Mutating a nanobody against an MSBL1 antitoxin

The target is an antitoxin from candidate division MSBL1, possibly just one domain of it: MSETVERGGEIRKDPNICDGAPVVEGTRTRVLDIVIAFEHEGLSPDEIVDRYPQLDLGDVHSALSYYYKNVEEIKEALRKKDELWAEK

The starting nanobody, numbered sequentially along its chain like the target, is: EVQLVESGGGLVQTGGSLRLSCTASGSISSFNVMGWYRQVPGTQYELVAGIFRGGIIAYEDSVKGRFTISRDNAKNTLYLQMNSLKPEDTGMYYCAGFNMRLITLSWGQGTQVTVSS

Predicted complex (target, then binder):
């Protein structure tokens, strides 16, 4: 029913996209991808936008806001990724 | 490993102010993000304010313009200045820090804030 025309910068979970991981709405870019780029690679929001042409600054800031609000979820996502690497 | 201890809570009237402090047993620069979270017992935690290592700050909509997060790396302390307090700000306030390298989330014990009408 919702004909929501524009919700730029929203974060969405869809089981058919990235196994339901949070993504920037309208894209396949995971919040986790943005978190890793920001925190591990040290990229600024502007540099992230340069690397992901489908995103704007609002999208990057929405992903970072999701991260703050859901730190436990992001921690668990990182632990799962780290477990895949634990065997060296 | 890094312990966080909150202080500064208390009872205050509507419209009043409080300043919360969160002192770390080690360097707060090790945290990728630190923040203040609050909870009414029996509910989920809600983010109040967060600050990234690089200084980017986010606030929950209901506190924007009233609350200010800041930190002092030399004192290993995170602050939350709370102005124009409302009864709905009542809750237990927790300081938290996330270290992405170690994939650890540290929480303080909490400090109670009670806003009377």
């Amino acid at each position: 029913m919702s004909e929501t025309v524009e919700r730029g910068g929203e974060i969405r979970k869809d089981p058919n996209i990235c196994d339901g991981a949070p993504v920037v709405e309208g894209t396949r870019t995971r919040v986790l991808d943005i978190v890793i780029a920001f925190e591990h690679e040290g990229l600024s929001p502007d540099e992230i936008v340069d690397r992901y042409p489908q995103l704007d600054l609002g999208d990057v800031h929405s992903a970072l806001s999701y991260y703050y609000k859901n730190v436990e979820e992001i921690k668990e996502a990182l632990r799962k990724k780290d477990e895949l690497w634990a065997e060296k | 490993e890094v312990q966080l201890v909150e202080s500064g809570g208390g009872l205050v009237q509507t419209g009043g102010s409080l300043r919360l402090s969160c002192t770390a047993s080690g360097s707060i620069s090790s945290f990728n993000v630190m923040g203040w979270y609050r909870q009414v017992p029996g509910t989920q935690y809600e983010l109040v304010a967060g600050i990234f290592r690089g200084g980017i700050i986010a606030y929950e909509d209901s506190v924007k313009g009233r609350f200010t997060i800041s930190r002092d790396n030399a004192k290993n302390t995170l602050y939350l200045q709370m102005n124009s307090l409302k009864p709905e700000d009542t809750g237990m306030y927790y300081c938290a820090g996330f270290n992405m390298r170690l994939i650890t989330l540290s929480w303080g014990q909490g400090t109670q804030v009670t806003v009377s009408s």

Every structure here, and every gain, loss or tie in binding, is a computed estimate rather than a measurement.

1. With I56→V, is predicted binding tightened or loosened? In the starting nanobody, our first template, I56 of CDR2 touches target F38 and P45, and its backbone hydrogen-bonds to target Y68. Loosened, by the look of it. The mutant cannot be placed reliably on the target. Valine is one carbon shorter and may fill the space beside F38 and P45 less well.

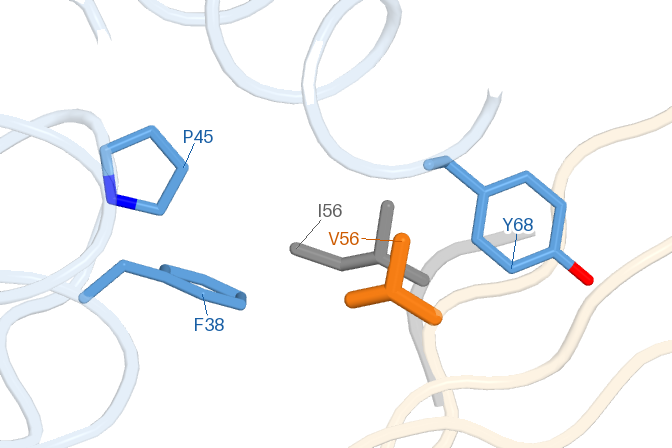
I56→V beside target F38, P45 and Y68, with the old side chain gray, the new one orange and target residues blue. Dashes in these pictures mark polar contacts in a single prediction; a bond that most other predictions lack is treated as absent in the text.

2. What's the verdict on G54→R? This CDR2 glycine has no lasting contact with the target. Neutral: predicted binding is about the same, and the template stays. The arginine hydrogen-bonds to the backbone of target F38, G42 and L43 and leans against F38 and G42. The cost of pinning down and dehydrating a flexible, charged side chain may cancel what these contacts earn.

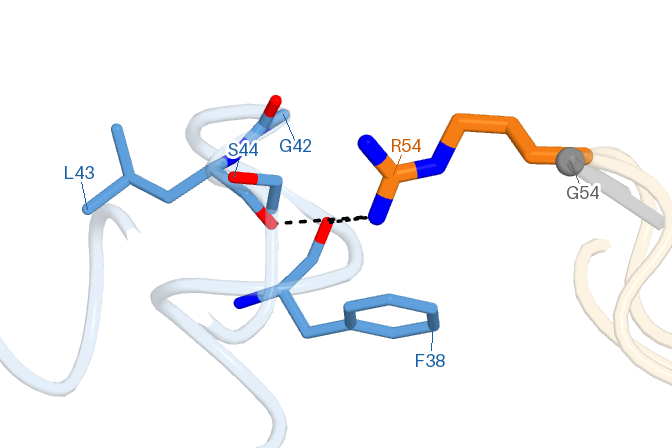
G54→R with target F38, G42, L43 and S44.

3. Consider N32→D, in CDR1, where the asparagine rests against target E39 and hydrogen-bonds to it. Does it raise, lower or preserve modelled binding? Lowers it, sharply. No dependable bound structure emerges. Aspartate keeps the shape of asparagine but trades a hydrogen-bond donor for a negative charge, which E39 probably repels.

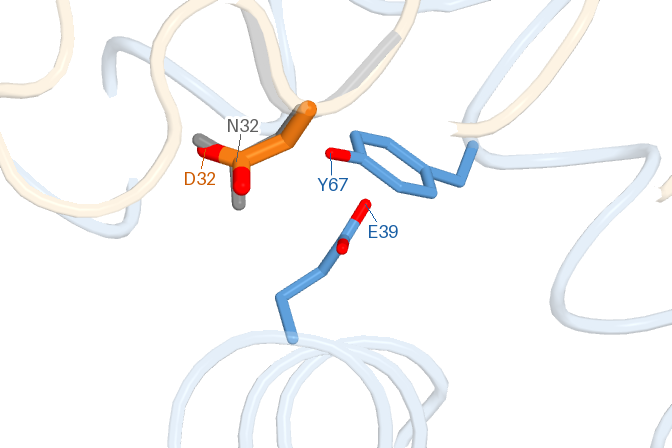
N32→D laid onto the template's pose, with target E39 and Y67.

4. Is L105→P expected to increase affinity? The CDR3 leucine lies against target V71 and E72. No; a decrease is expected. Where the mutant sits is uncertain. Proline has less nonpolar reach and restricts the backbone, so it could both uncover V71 and distort the loop.

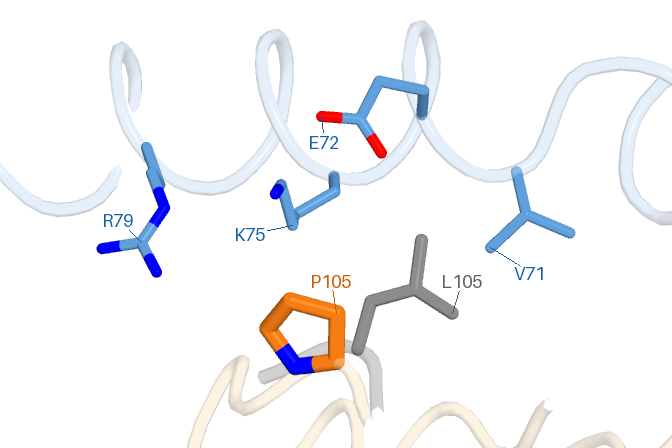
L105→P laid onto the template's pose, with target V71, E72, K75 and R79.

5. Would a mutant with both G50→I and A58→S be predicted to bind less well than the template? Both positions are in CDR2, where G50 grazes target Y68 and A58 sits against it. Yes, less well. The modelling settles on no clear arrangement. Isoleucine may crowd the tyrosine, or serine may be too polar beside its ring; the pair cannot tell us which.

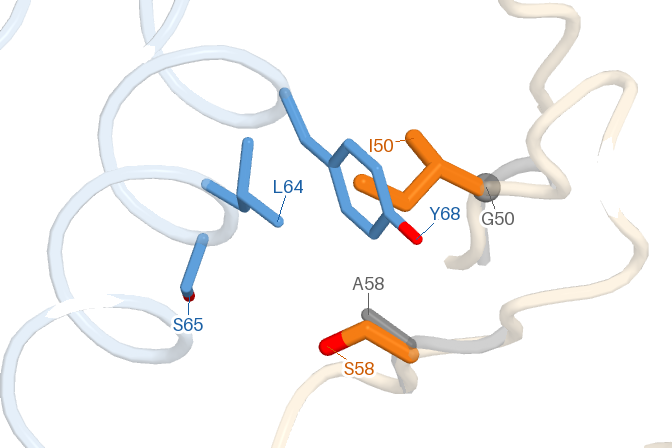
G50→I and A58→S laid onto the template's pose, with target L64, S65 and Y68.

6. With A58→L, which enlarges that same alanine beside target Y68, is predicted binding tightened or loosened? Seemingly neither, so alanine stays. Leucine keeps the Y68 contact and also reaches target S65. There appears to be room here, but covering a small polar residue probably earns little.

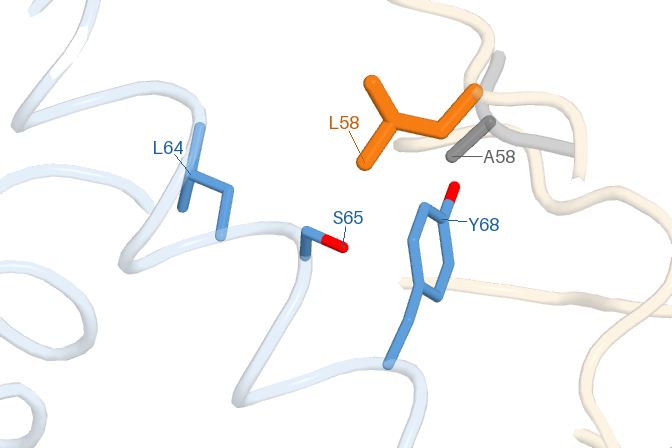
A58→L with target L64, S65 and Y68.

7. What's the verdict on F52→W? The CDR2 phenylalanine sits among target F38, L64, Y67 and Y68. Unfavourable, with weaker predicted binding. The mutant has no trustworthy placement. Although these neighbours are largely nonpolar, the bigger double ring may simply not fit between them.

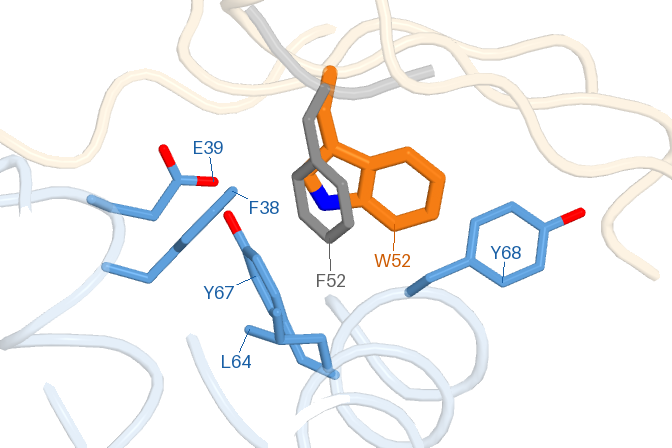
F52→W with target F38, E39, L64, Y67 and Y68.

8. Consider V33→L together with I56→V. In CDR1, V33 touches target Y67 and Y68, while I56 meets target F38, P45 and Y68. Does the pair raise, lower or preserve modelled binding? Raises it, and this mutant becomes the template. L33 keeps both tyrosines and extends to target V71, whereas V56 has no persistent contact in this model. Since I56→V alone did worse, the gain probably comes from leucine covering more nonpolar surface, though it is not tested on its own.

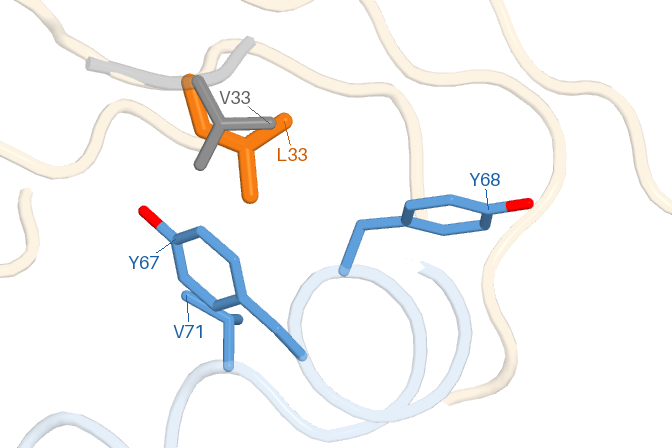
V33→L with target Y67, Y68 and V71.

9. Is M100→F expected to increase affinity? In the template, this CDR3 methionine contacts target V35, I36, E39 and L78. Yes, an increase is expected, and F100 joins the template. The ring keeps all those neighbours and adds target H40. A broad, rigid side chain likely covers this mostly hydrophobic patch better than a thin, flexible one.

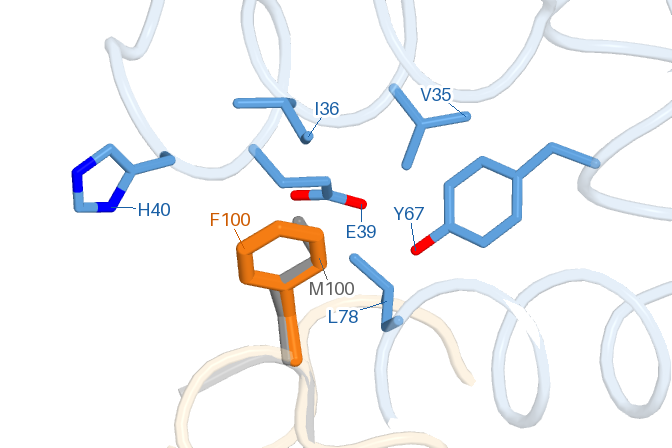
M100→F with target V35, I36, E39, H40, Y67 and L78.

10. Would a mutant combining N32→D and F100→Y be predicted to bind less well than the template? Binder N32 hydrogen-bonds to target E39, and binder F100 lies over V35, I36, E39, H40 and L78. Yes, much less well. No convincing complex forms in the model. The aspartate's earlier showing could explain the whole loss, so this says little about the tyrosine's added hydroxyl.

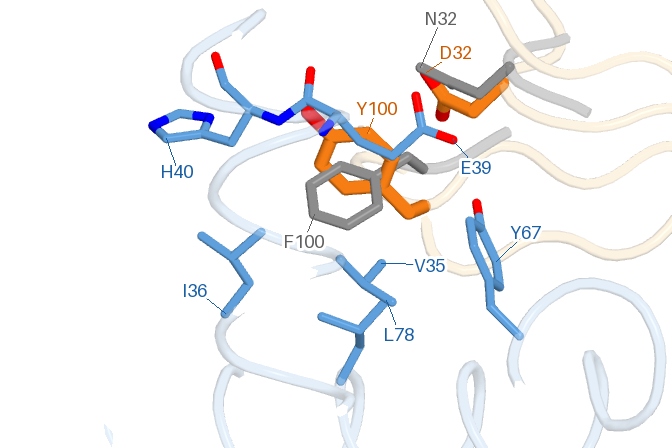
N32→D and F100→Y laid onto the template's pose, with target V35, I36, E39, H40, Y67 and L78.

11. With N32→D alone in the current template, where the asparagine still bonds to target E39, is predicted binding tightened or loosened? Loosened, and heavily, by the look of it. The binding position is again unresolved. Adding L33, V56 and F100 to the binder evidently does not offset the likely repulsion between two acids, and the previous loss needs no help from tyrosine.

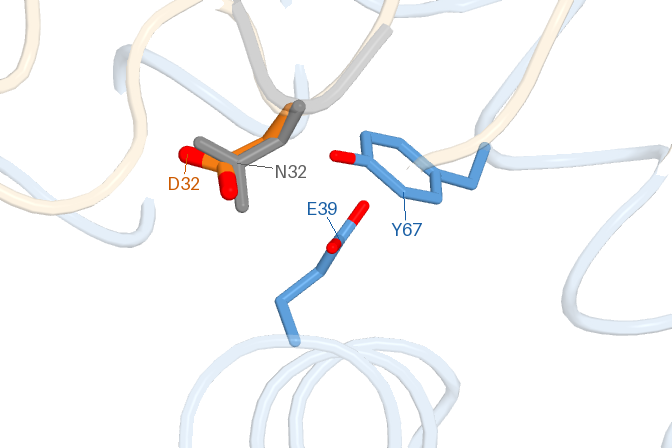
N32→D laid onto the current template's pose, with target E39 and Y67.

12. What's the verdict on F31→L plus F100→I? F31, in CDR1, makes no regular contact with the target, while F100 spans target V35, I36, E39, H40 and L78. Unfavourable: predicted binding weakens. L31 also stays clear of the target, and I100 retains E39, H40 and L78 but loses V35 and I36. The shorter, branched side chain at 100 is the likelier cause, although an indirect effect of L31 cannot be excluded.

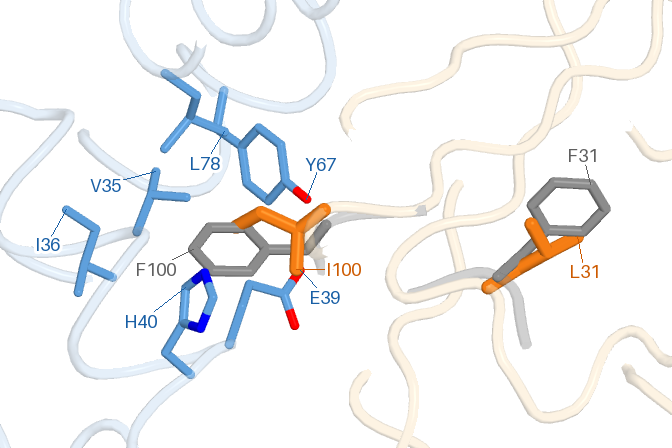
F31→L and F100→I with target V35, I36, E39, H40, Y67 and L78.

13. Consider F52→G, which removes a ring now touching target F38, E39, L64, Y67 and Y68. Does it raise, lower or preserve modelled binding? Raises it, by a wide margin, giving a new template. The glycine's backbone hydrogen-bonds to target Y68. Binder R53 now lies against target F38 and bonds to its backbone, and binder L33 shows its contact with V71 again. Phenylalanine may have been a wedge, despite its many neighbours, and removing it may let CDR2 settle closer. That would also fit the poorer result with tryptophan.

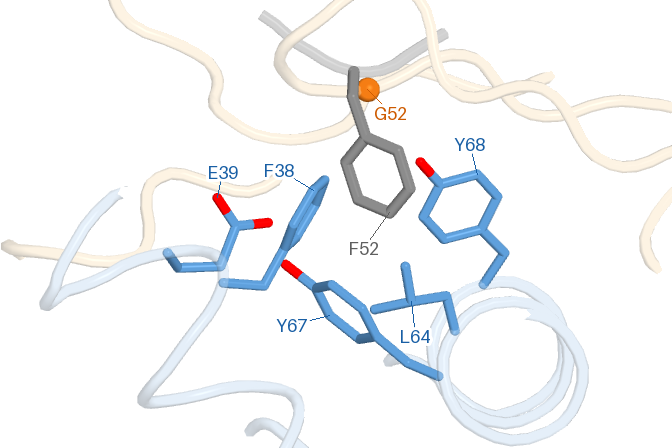
F52→G with target F38, E39, L64, Y67 and Y68.

14. Is N99→S expected to increase affinity? This CDR3 asparagine has no consistent contact with the target. No; no real change is expected, and N99 stays. Serine finds no partner either, so one small polar residue presumably serves as well as the other.

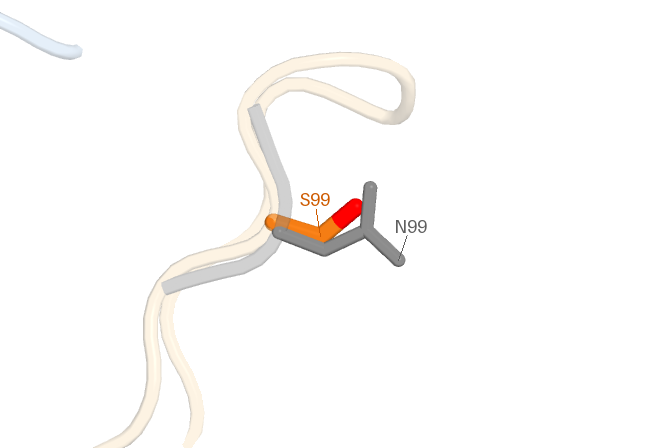
N99→S, with no target residue near enough to be drawn.

15. Would the I103→L mutant be predicted to bind less well than the template? The CDR3 isoleucine lies along target K75, L78, R79 and D82. No, about as well, and the template is kept. Leucine touches only L78 and R79. Elsewhere, binder V56 gains target P45 and binder F98 loses target L78. These shifts may balance out, and the exact branching at 103 seems to matter little.

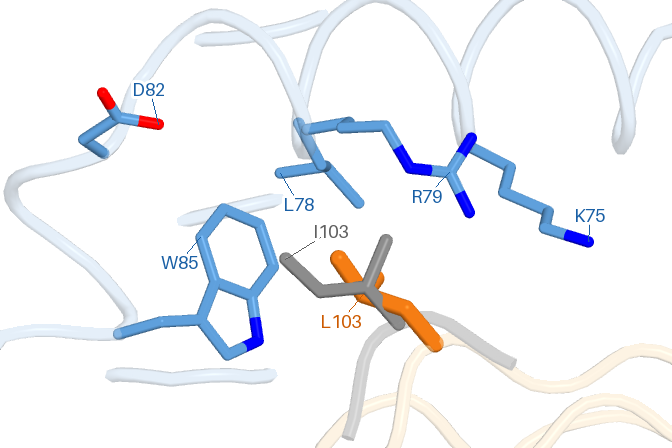
I103→L with target K75, L78, R79, D82 and W85.

16. With F98→N and L105→E, both in CDR3, is predicted binding tightened or loosened? F98 contacts target Y67, V71, K75 and L78, and L105 covers target V71 and E72. Greatly loosened, by the look of it. N98 hydrogen-bonds to target K75 and E105 forms a salt bridge with it, but E105 also sits near the like-charged E72. Binder V56 gains contact with Y68, while binder L33 loses Y67 and V71, and framework Y37 loses its hydrogen bond to the Y68 backbone. The new polar bonds probably cannot repay the lost hydrophobic cover, though neither mutation can be blamed alone.

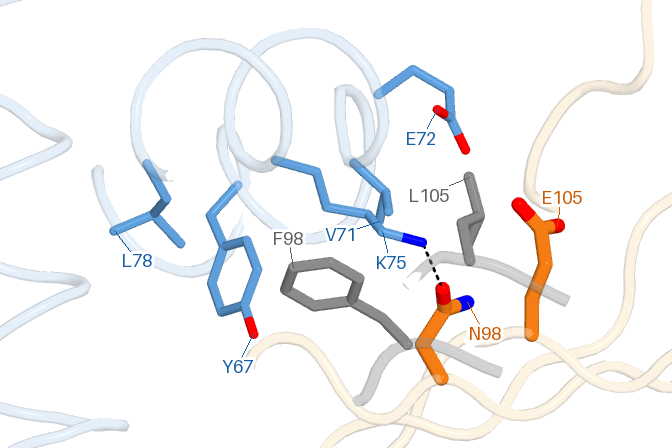
F98→N and L105→E with target Y67, V71, E72, K75 and L78.

The best design is mutant 13, which carries V33→L, F52→G, I56→V and M100→F. Its interface is modelled with confidence, and it is predicted to bind far better than the starting nanobody. Its sequence is: EVQLVESGGGLVQTGGSLRLSCTASGSISSFNLMGWYRQVPGTQYELVAGIGRGGVIAYEDSVKGRFTISRDNAKNTLYLQMNSLKPEDTGMYYCAGFNFRLITLSWGQGTQVTVSS

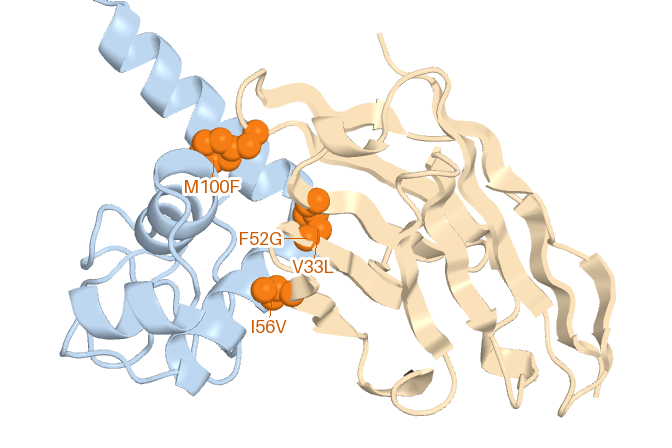
The whole final complex, with the target pale blue, the binder pale orange and the side chains that differ from the start as orange spheres.

So what does this target want? The predictions favour nonpolar cover over its helices: binder L33 against Y67, Y68 and V71, and binder F100 across V35, I36, E39, H40 and L78. They also favour keeping the hydrophobic binder residues F98 and L105 around target V71, with isoleucine or leucine at 103 beside target L78 and R79. Target E39 is best met by the neutral hydrogen-bond donor N32.

Target Y68 is a hub in the final model. It touches binder L47 and A58 and hydrogen-bonds with binder Y37 and the backbones of G52 and V56. Here the predictions favour making room, with glycine at 52, while binder R53 bonds to the backbone of target F38, G42 and L43. V56 is carried along without evidence that it helps, and the changes L58, R54 and S99 each make little difference.

The predictions argue against aspartate at binder position 32, a bulky ring at 52, proline at 105, and making 98 and 105 polar together. Less certainly, they disfavour isoleucine at 100 and the pairing of I50 with S58. Extra contacts alone are a poor guide, since the largest predicted gain comes from removing a side chain.